# Editing an antibody Fv against an Acinetobacter helix-turn-helix regulator

Target, a helix-turn-helix transcriptional regulator from Acinetobacter (possibly one domain of it): MTYKDEFFPLEGTLFLEKCAALIKEERLSRKLRQQDICEMVNISLSTFKRLEQASPKVELGSFIKVLWYLNILDDISKVLPTPNKDIDSQRVRLKKISWEDF

Starting design, an antibody Fv with each chain numbered sequentially: VH: DVQLQESGPSLVKPSQTLSLTCSVTGDSVTSRKWSWIRKFPGNRLEYMGYVDDDGDTDYNPSLKSRISITRDTSKNQYYLDLNSVTTEDTATYYCANWSLEYWGQGTLVTVSA VL: DIVLTQSPATLSVTPGNSVSLSCRASQSKPNFIHWYQQKSHESPRLLIKFTNQLESGIPSRFSGSGSGTDFTLSINSVETEDFGMYFCQQYNGAHATFGGGTKLEIK

Modelled complex:
């Protein structure tokens, strides 16, 4: 008996569906079977099938390796902004509340 | 382990068809894509094409009018036919799987009158 | 068309010294290459996949680096069994493309 799925945002689902479509399109345009890519990047066929089914449960490293092999990862990386915000602290701390404040 | 071995004639006359056999052991010819590659005098390697697990082929465009790659699943072999050869087809011919991990030992074919 | 340019064409080295072999791709997709060694009268042997992943059984004196269009095979402390031809390789779709090779020879 499978447990109920936890929350997953709709925008995440749509993103994974687009990635799956791009993976399949690029694979087929190169005349590759799923198992050809699996052999090259050392992942299981069941994992690859879940990637093309847009599963949110695929291990992140496997997802990245397939995107990388098919040259999709660079296109995604180019749209990410460069981190450049000035941050006053390396972590967020809870304020201590002293009894004098009450 | 997968092993491949080429066989066929070492001498072919111009205008004839060069025909080679690759015998596969340790795996089925229907389980992978299987390739032919050749190395010319002067050490240039050229990828010739493959046959896939469904028997479909994809050939180097420079050879497309002359090349045929076929297989015999009952003998676990695949084949290269190169039509209308010239002295420029003199090379060492290799069979290999598509990922180029497993290579045959190579067979030198000389095209000479 | 993808073209892989290897340099130098010939590299003479005394055993014990280190060398680097260059492979330049005409395009940045794919952004990785594979390296093969071929000794006289032998088949090509895969050394390195995906630019920098050493194959099982290959000595650790071999390493690979690079990205984009510029790739390097390094041999630290060359041994006599290392002399021969070295080829880089990429896939153009499902077809392999090879560099012109670098001959590593004894000085």

Every structure and every binding effect described here is a computer prediction; none has been measured in a laboratory.

1. The first design makes two edits in VH: D53→E in CDR-H2, which keeps the negative charge on a longer side chain, and S99→A in CDR-H3, which removes a small polar group. What D53 and S99 touch beforehand is unclear, because the starting model does not settle the antibody reliably on the target. The pair is expected to leave affinity about where it was, so the starting design remains the best design so far. In the new model, VH E53 sits near the target's E39, and VH A99 rests against that same residue. Two negative charges close together should repel, which may be why the longer acid brings no predicted gain.

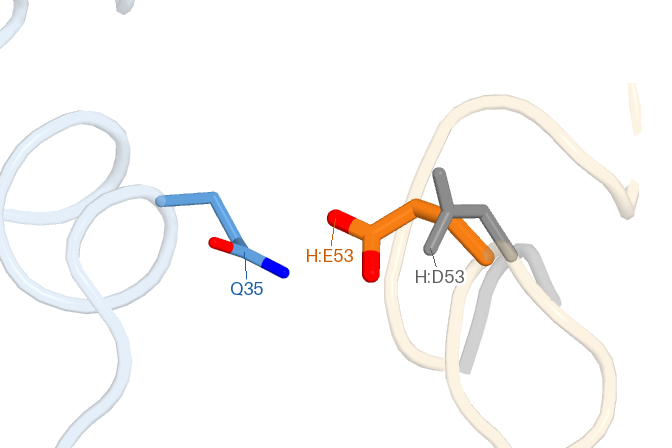
VH D53→E, with the old side chain in gray, the new one in orange and the target's Q35 in blue. Only one of the repeated predictions is pictured each time, with dashes for its possible hydrogen bonds; some don't hold up in repeat predictions, and the text doesn't count them.

2. The next design pairs VH W98→D in CDR-H3 with VL G93→T in CDR-L3. The first swaps a large aromatic for a small acid; the second gives a bare glycine a branched side chain. Neither original residue has a dependable contact in the starting model. Together the edits are expected to reduce affinity, and they are not kept. The new model gives no trustworthy contacts either, so the cause stays open. Losing a broad aromatic surface at VH 98 is one plausible reason, but the VL edit came with it and could share the blame.

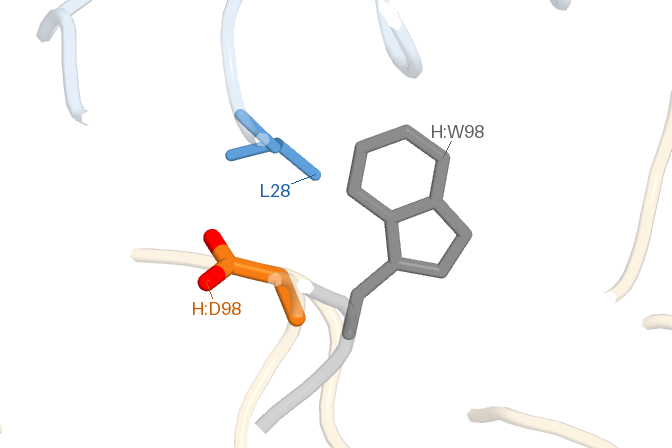
VH W98→D, shown with the target's L28.

3. Here VH Y50→I in CDR-H2 trades an aromatic ring and its hydroxyl for a purely greasy side chain, while VL P30→D in CDR-L1 replaces a rigid proline with an acid. The contacts of Y50 and P30 are again unresolved. Predicted affinity is essentially unchanged, so the starting design still stands as the best design so far. With no reliable placement before or after, the model cannot say whether both edits are neutral or whether one offsets the other.

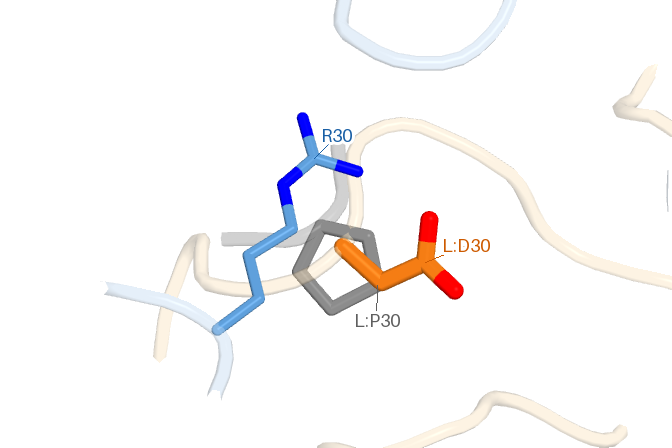
VL P30→D, shown with the target's R30.

4. A single edit follows, in CDR-L1: VL N31→L, a polar side chain exchanged for a greasy one of similar size. The model does not show reliably what N31 touches. The modelled interaction gets weaker, and N31 is retained. Because this edit stands alone, the predicted loss belongs to it. No dependable contact appears for L31, so the structure does not explain the loss; a preference for polarity at this position is only a possibility.

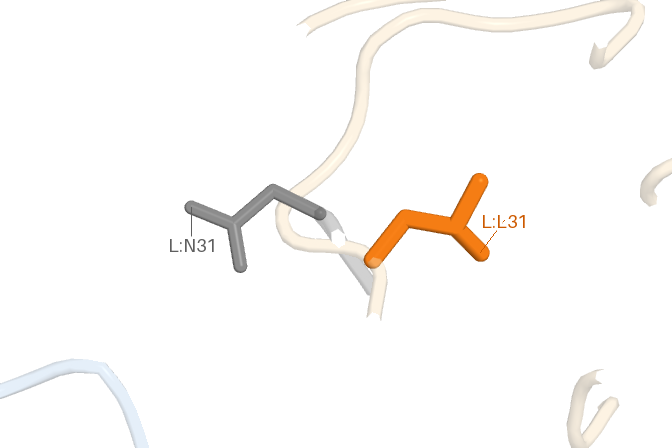
VL N31→L, with no target residue close enough to be drawn.

5. VH Y50→I returns, this time beside VL F50→Y in CDR-L2, which adds a hydroxyl to an aromatic ring. The two positions share a number but lie on different chains, and neither has a settled contact in the best design so far. This combination is expected to reduce affinity and is dropped. VH Y50→I was also present in design 3, which held level, so suspicion leans toward the added hydroxyl on VL. That is not proof, since the two edits were never separated and the contacts remain unresolved.

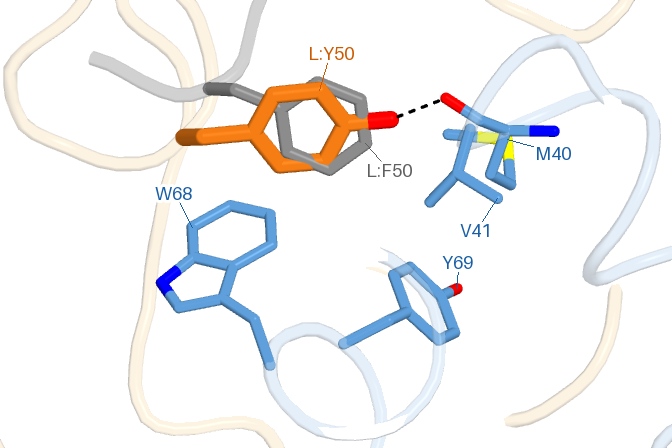
VL F50→Y, shown with the target's M40, V41, W68 and Y69.

6. VL position 50 is now edited alone, F50→V, cutting an aromatic ring down to a small branched side chain. F50's own contacts are still uncertain in the starting model. The prediction barely moves, and the design is not carried forward. In the new model V50 lies against the target's W68. Both side chains are largely hydrophobic, so the smaller residue may still suit this surface, which would fit the level result.

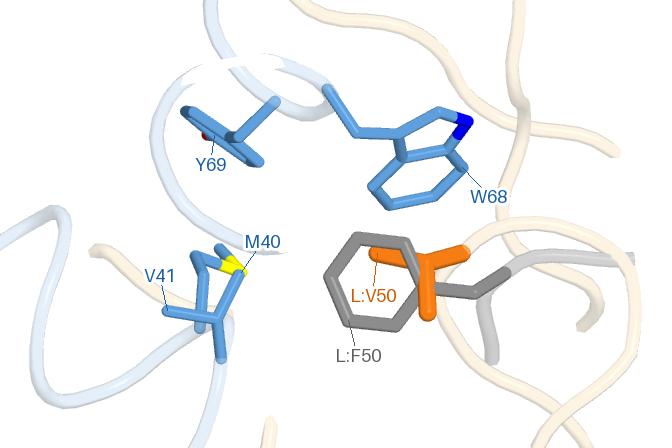
VL F50→V, shown with the target's M40, V41, W68 and Y69.

7. The same VL F50→V is combined with VH S99→T in CDR-H3, which adds a methyl group to a small hydroxyl-bearing side chain. Neither original residue has a reliable contact to compare. The modelled interaction gets weaker, and the starting design is still the one to beat. Since F50→V alone made no real difference, the added bulk at VH 99 is the likelier source of the predicted loss. The model shows no dependable contacts for either new residue, so this rests on comparing the two designs, not on a visible clash.

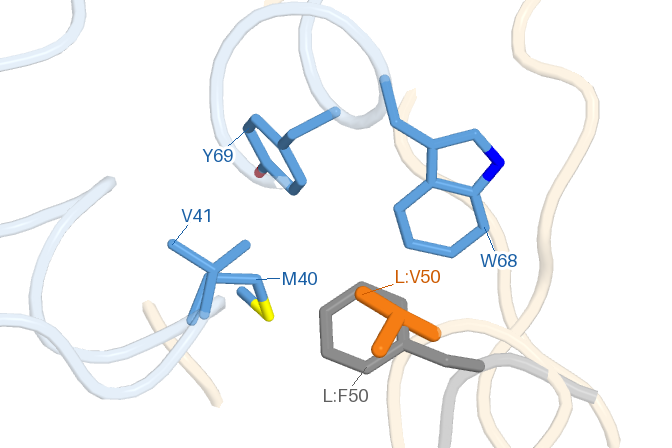
VL F50→V, shown with the target's M40, V41, W68 and Y69.

8. Three edits come together: VH K33→L in CDR-H1, VH D53→T in CDR-H2 and VL N92→H in CDR-L3. They replace a positive charge with a greasy side chain, a negative charge with a small neutral one, and an amide with an imidazole ring. None of the original residues is reliably placed on the target. This design is expected to enhance affinity, and it becomes the best design so far. VH L33 now packs against the target's Q35 and D36, and VH T53 hydrogen-bonds to Q35 through both its side chain and its backbone. VL H92 has no lasting contact. An uncharged T53 may suit the polar Q35 better than an acid does, but the trio cannot be credited edit by edit.

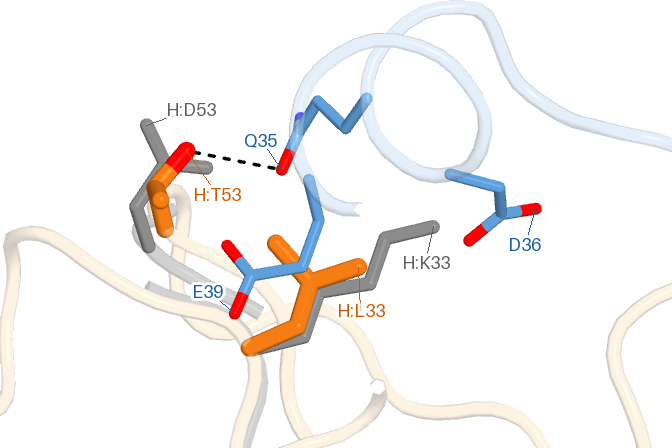
VH K33→L/D53→T, shown with the target's Q35, D36 and E39.

9. Starting from that design, VH R32→Y in CDR-H1 is joined with VH W98→S in CDR-H3. The old residues now have clear roles: R32 packs against the target's E39 and forms a salt bridge with it, while W98 covers D36, E39 and M40. Predicted affinity falls sharply, and both original residues stay. The new model no longer places the antibody with any assurance. The edits remove a positive charge facing an acid and a large aromatic surface, and either loss could matter; the design does not tell them apart.

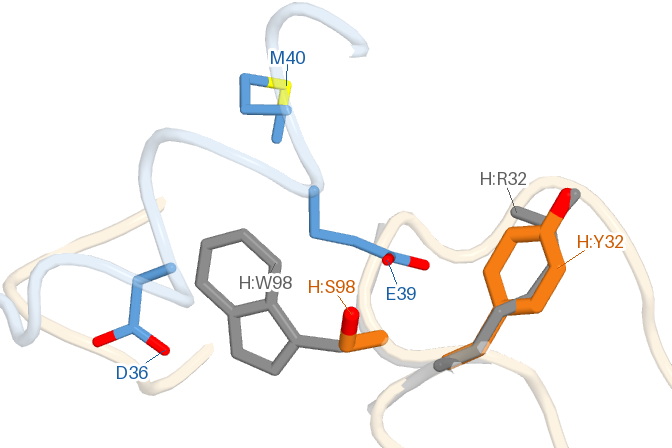
VH R32→Y/W98→S, shown with the target's D36, E39 and M40.

10. VH 98 is edited again, this time alone: W98→Y, one aromatic for a smaller one carrying a hydroxyl. W98 packs on the target's D36, E39 and M40. The modelled interaction gets much stronger, and Y98 enters the best design so far. Its listed partners are the same three residues, so the contacts do not account for the size of the gain. The edit does show that an aromatic ring smaller than tryptophan can cover this patch.

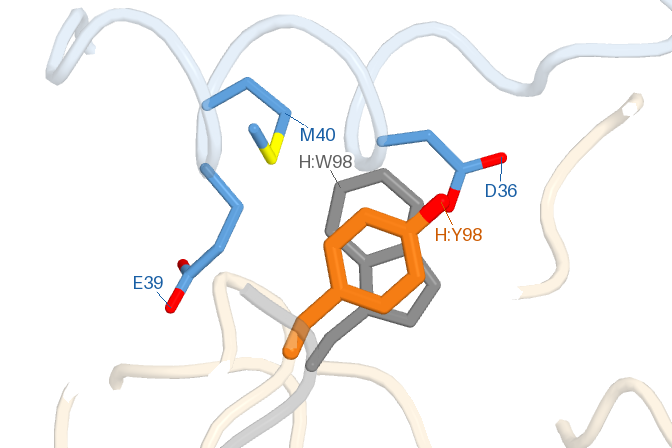
VH W98→Y, shown with the target's D36, E39 and M40.

11. A single edit puts the original lysine back in CDR-H1: VH L33→K. In the best design so far, L33 packs against the target's Q35 and E39. The reversal is expected to reduce affinity by a large margin, so leucine is kept. K33 does form a salt bridge with the target's D36 and packs on E39, but it also brings its positive charge close to the target's R33. Elsewhere, VH D52 gains a hydrogen bond to Q35, while VH R32 loses its packing and salt bridge with E39 and VH Y50 loses its hydrogen bond to D36. The new charge pair seems not to repay what its neighbors give up.

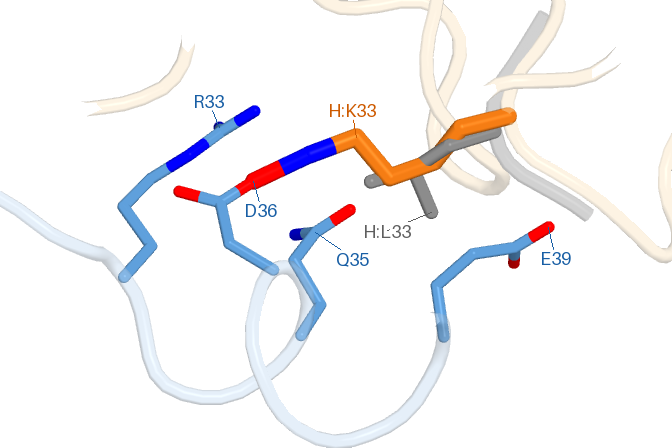
VH L33→K, shown with the target's R33, Q35, D36 and E39.

12. Two neighbors in CDR-H3 change together: VH Y98→R, an aromatic replaced by a long positive chain, and VH S99→Y, a small residue replaced by a bulky one. Y98 packs on the target's D36, E39 and M40, and S99 sits against M40. The prediction drops heavily, and neither edit is kept. Neither new side chain has a reliable contact. Arginine could in principle pair with the acids here, but any such benefit does not show in this combination; the bulk of Y99 beside it may be part of the problem.

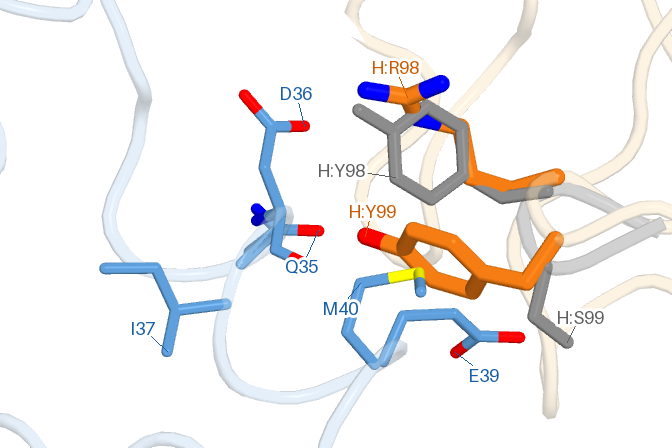
VH Y98→R/S99→Y, shown with the target's Q35, D36, I37, E39 and M40.

13. Attention returns to CDR-L1 with VL N31→G, which strips the side chain away. In the best design so far, N31 only just reaches the target's N71. Even so, the edit is expected to reduce affinity, and asparagine stays. G31 has no lasting contact with the target. Losing a polar side chain near a polar partner is a reasonable explanation, though the original contact was slight.

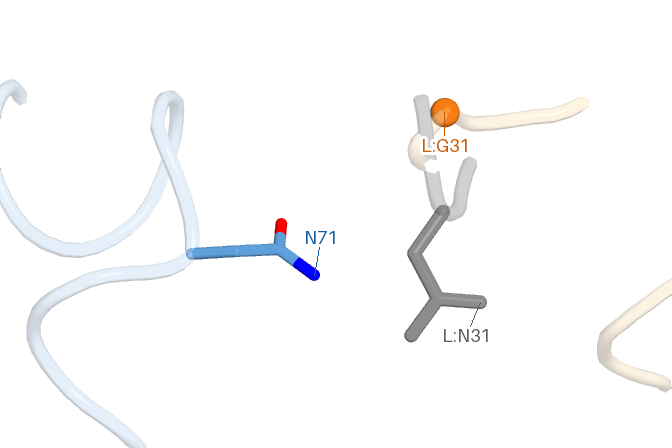
VL N31→G, shown with the target's N71.

14. This design combines VH L33→M in CDR-H1, VH D58→A in CDR-H2 and VL N31→I in CDR-L1. L33 packs on the target's Q35 and E39, D58 has a marginal contact with R33, and N31 has a similarly marginal one with N71. Predicted affinity falls a long way, and all three edits are discarded. The model loses its dependable placement, so no new contacts can be read. The alanine removes a negative charge near a positive residue, which may contribute, but the loss cannot be divided among the three.

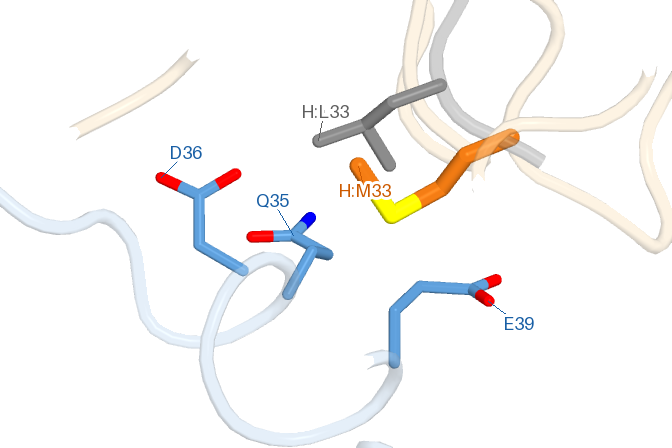
VH L33→M, shown with the target's Q35, D36 and E39.

15. Two VH edits are made at once: L33→I, which keeps the greasy character but moves the branch point, and Y98→D, which puts an acid in place of an aromatic. L33 packs on the target's Q35 and E39; Y98 packs on D36, E39 and M40. The modelled interaction becomes far weaker, and the best design so far is unchanged. Neither new residue is placed reliably. An acid at VH 98 would face the target's own acids, D36 and E39, so charge repulsion is a likely contributor, while the share due to I33 is unknown.

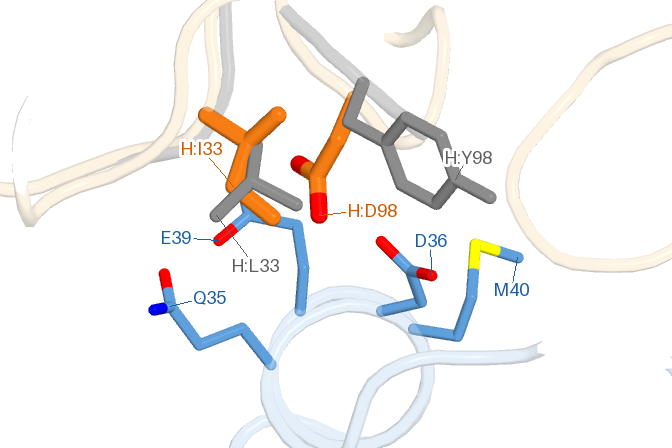
VH L33→I/Y98→D, shown with the target's Q35, D36, E39 and M40.

16. Three edits follow: VH L33→R in CDR-H1, VH Y98→W in CDR-H3 and VL Y91→F in CDR-L3. L33 rests on the target's Q35 and E39, Y98 on D36, E39 and M40, and VL Y91 on M40. The combination is expected to reduce affinity greatly, and it is not adopted. VH W98 and VL F91 keep the contacts of the residues they replace. VH R33 forms salt bridges with the target's D36 and E39 and packs on D36, yet lies close to the target's like-charged R33. VH R32 again loses its packing and salt bridge with E39, and VH Y50 its hydrogen bond to D36. As with lysine, a positive charge at VH 33 appears to compete with R32 for the same acids.

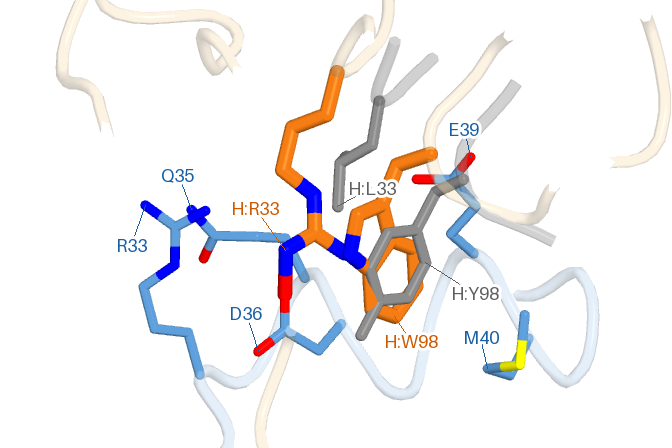
VH L33→R/Y98→W, shown with the target's R33, Q35, D36, E39 and M40.

17. Both edits here are in CDR-L3: VL Y91→H, which exchanges a phenol ring for a smaller imidazole, and VL H95→L, which makes a polar position greasy. Y91 packs on the target's M40, while H95 has no lasting contact. The pair is expected to enhance affinity, and both edits are carried forward. VL H91 still packs on M40, and its backbone now hydrogen-bonds to the target's Y69; L95 still touches nothing steadily. Elsewhere, VH Y50 packs on D36, VL N31 packs on N71 and VL H92 packs on R30. These added contacts fit the predicted gain, though neither edit can claim it alone.

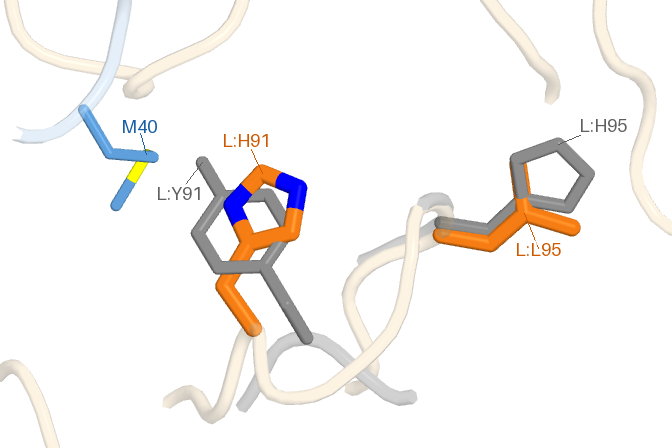
VL Y91→H/H95→L, shown with the target's M40.

The overall best is this last design, which carries VH K33→L/D53→T/W98→Y and VL N92→H/Y91→H/H95→L. Its predicted affinity is far better than that of the starting design, and the model now places it on the target with confidence.

Final design: VH: DVQLQESGPSLVKPSQTLSLTCSVTGDSVTSRLWSWIRKFPGNRLEYMGYVDTDGDTDYNPSLKSRISITRDTSKNQYYLDLNSVTTEDTATYYCANYSLEYWGQGTLVTVSA VL: DIVLTQSPATLSVTPGNSVSLSCRASQSKPNFIHWYQQKSHESPRLLIKFTNQLESGIPSRFSGSGSGTDFTLSINSVETEDFGMYFCQQHHGALATFGGGTKLEIK

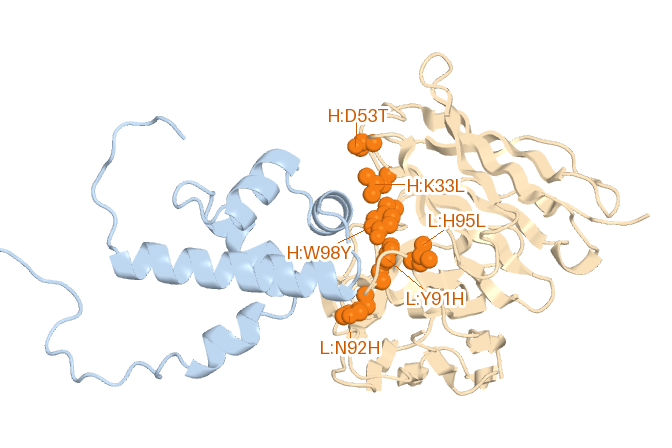
The whole final complex, with the target in pale blue, the binder in pale orange and the side chains that differ from the start as orange spheres.

What this target wants, as far as the predictions go, is a binder that meets a mixed surface: the acids D36 and E39, the polar Q35 and the greasy M40, with W68, Y69 and N71 on the VL side. VH 33 and VH 98 carry much of the interface. At VH 33 the predictions favor leucine. Lysine alone costs a great deal, and designs containing arginine, methionine or isoleucine also fall sharply, though other edits accompany those three. At VH 98 they favor an aromatic, tyrosine above tryptophan; serine, arginine and aspartate appear only in losing combinations.

Around these two, VH R32 supplies a positive charge beside E39, and it is best not to crowd it with a second one at VH 33. VH 53 seems better served by a small neutral residue that can hydrogen-bond to Q35 than by an acid, though threonine was never tested alone. VH 99 favors staying small: alanine came through level in a pair, while threonine and tyrosine appear in weaker designs. VH Y50 and D52 engage the target's R33 through polar or charged contacts.

On VL, N31 is worth keeping, since both leucine and glycine alone weaken the prediction. F50 packs on M40, W68 and Y69 in the final model, but valine alone held level in the starting design, so the need for an aromatic there is unproven. Histidine at VL 91 looks favorable beside M40, with the caveat that it arrived together with L95. The broad predicted preference is for fitted greasy and aromatic contacts at the center, with charge placed only where it meets its opposite without disturbing a neighbor.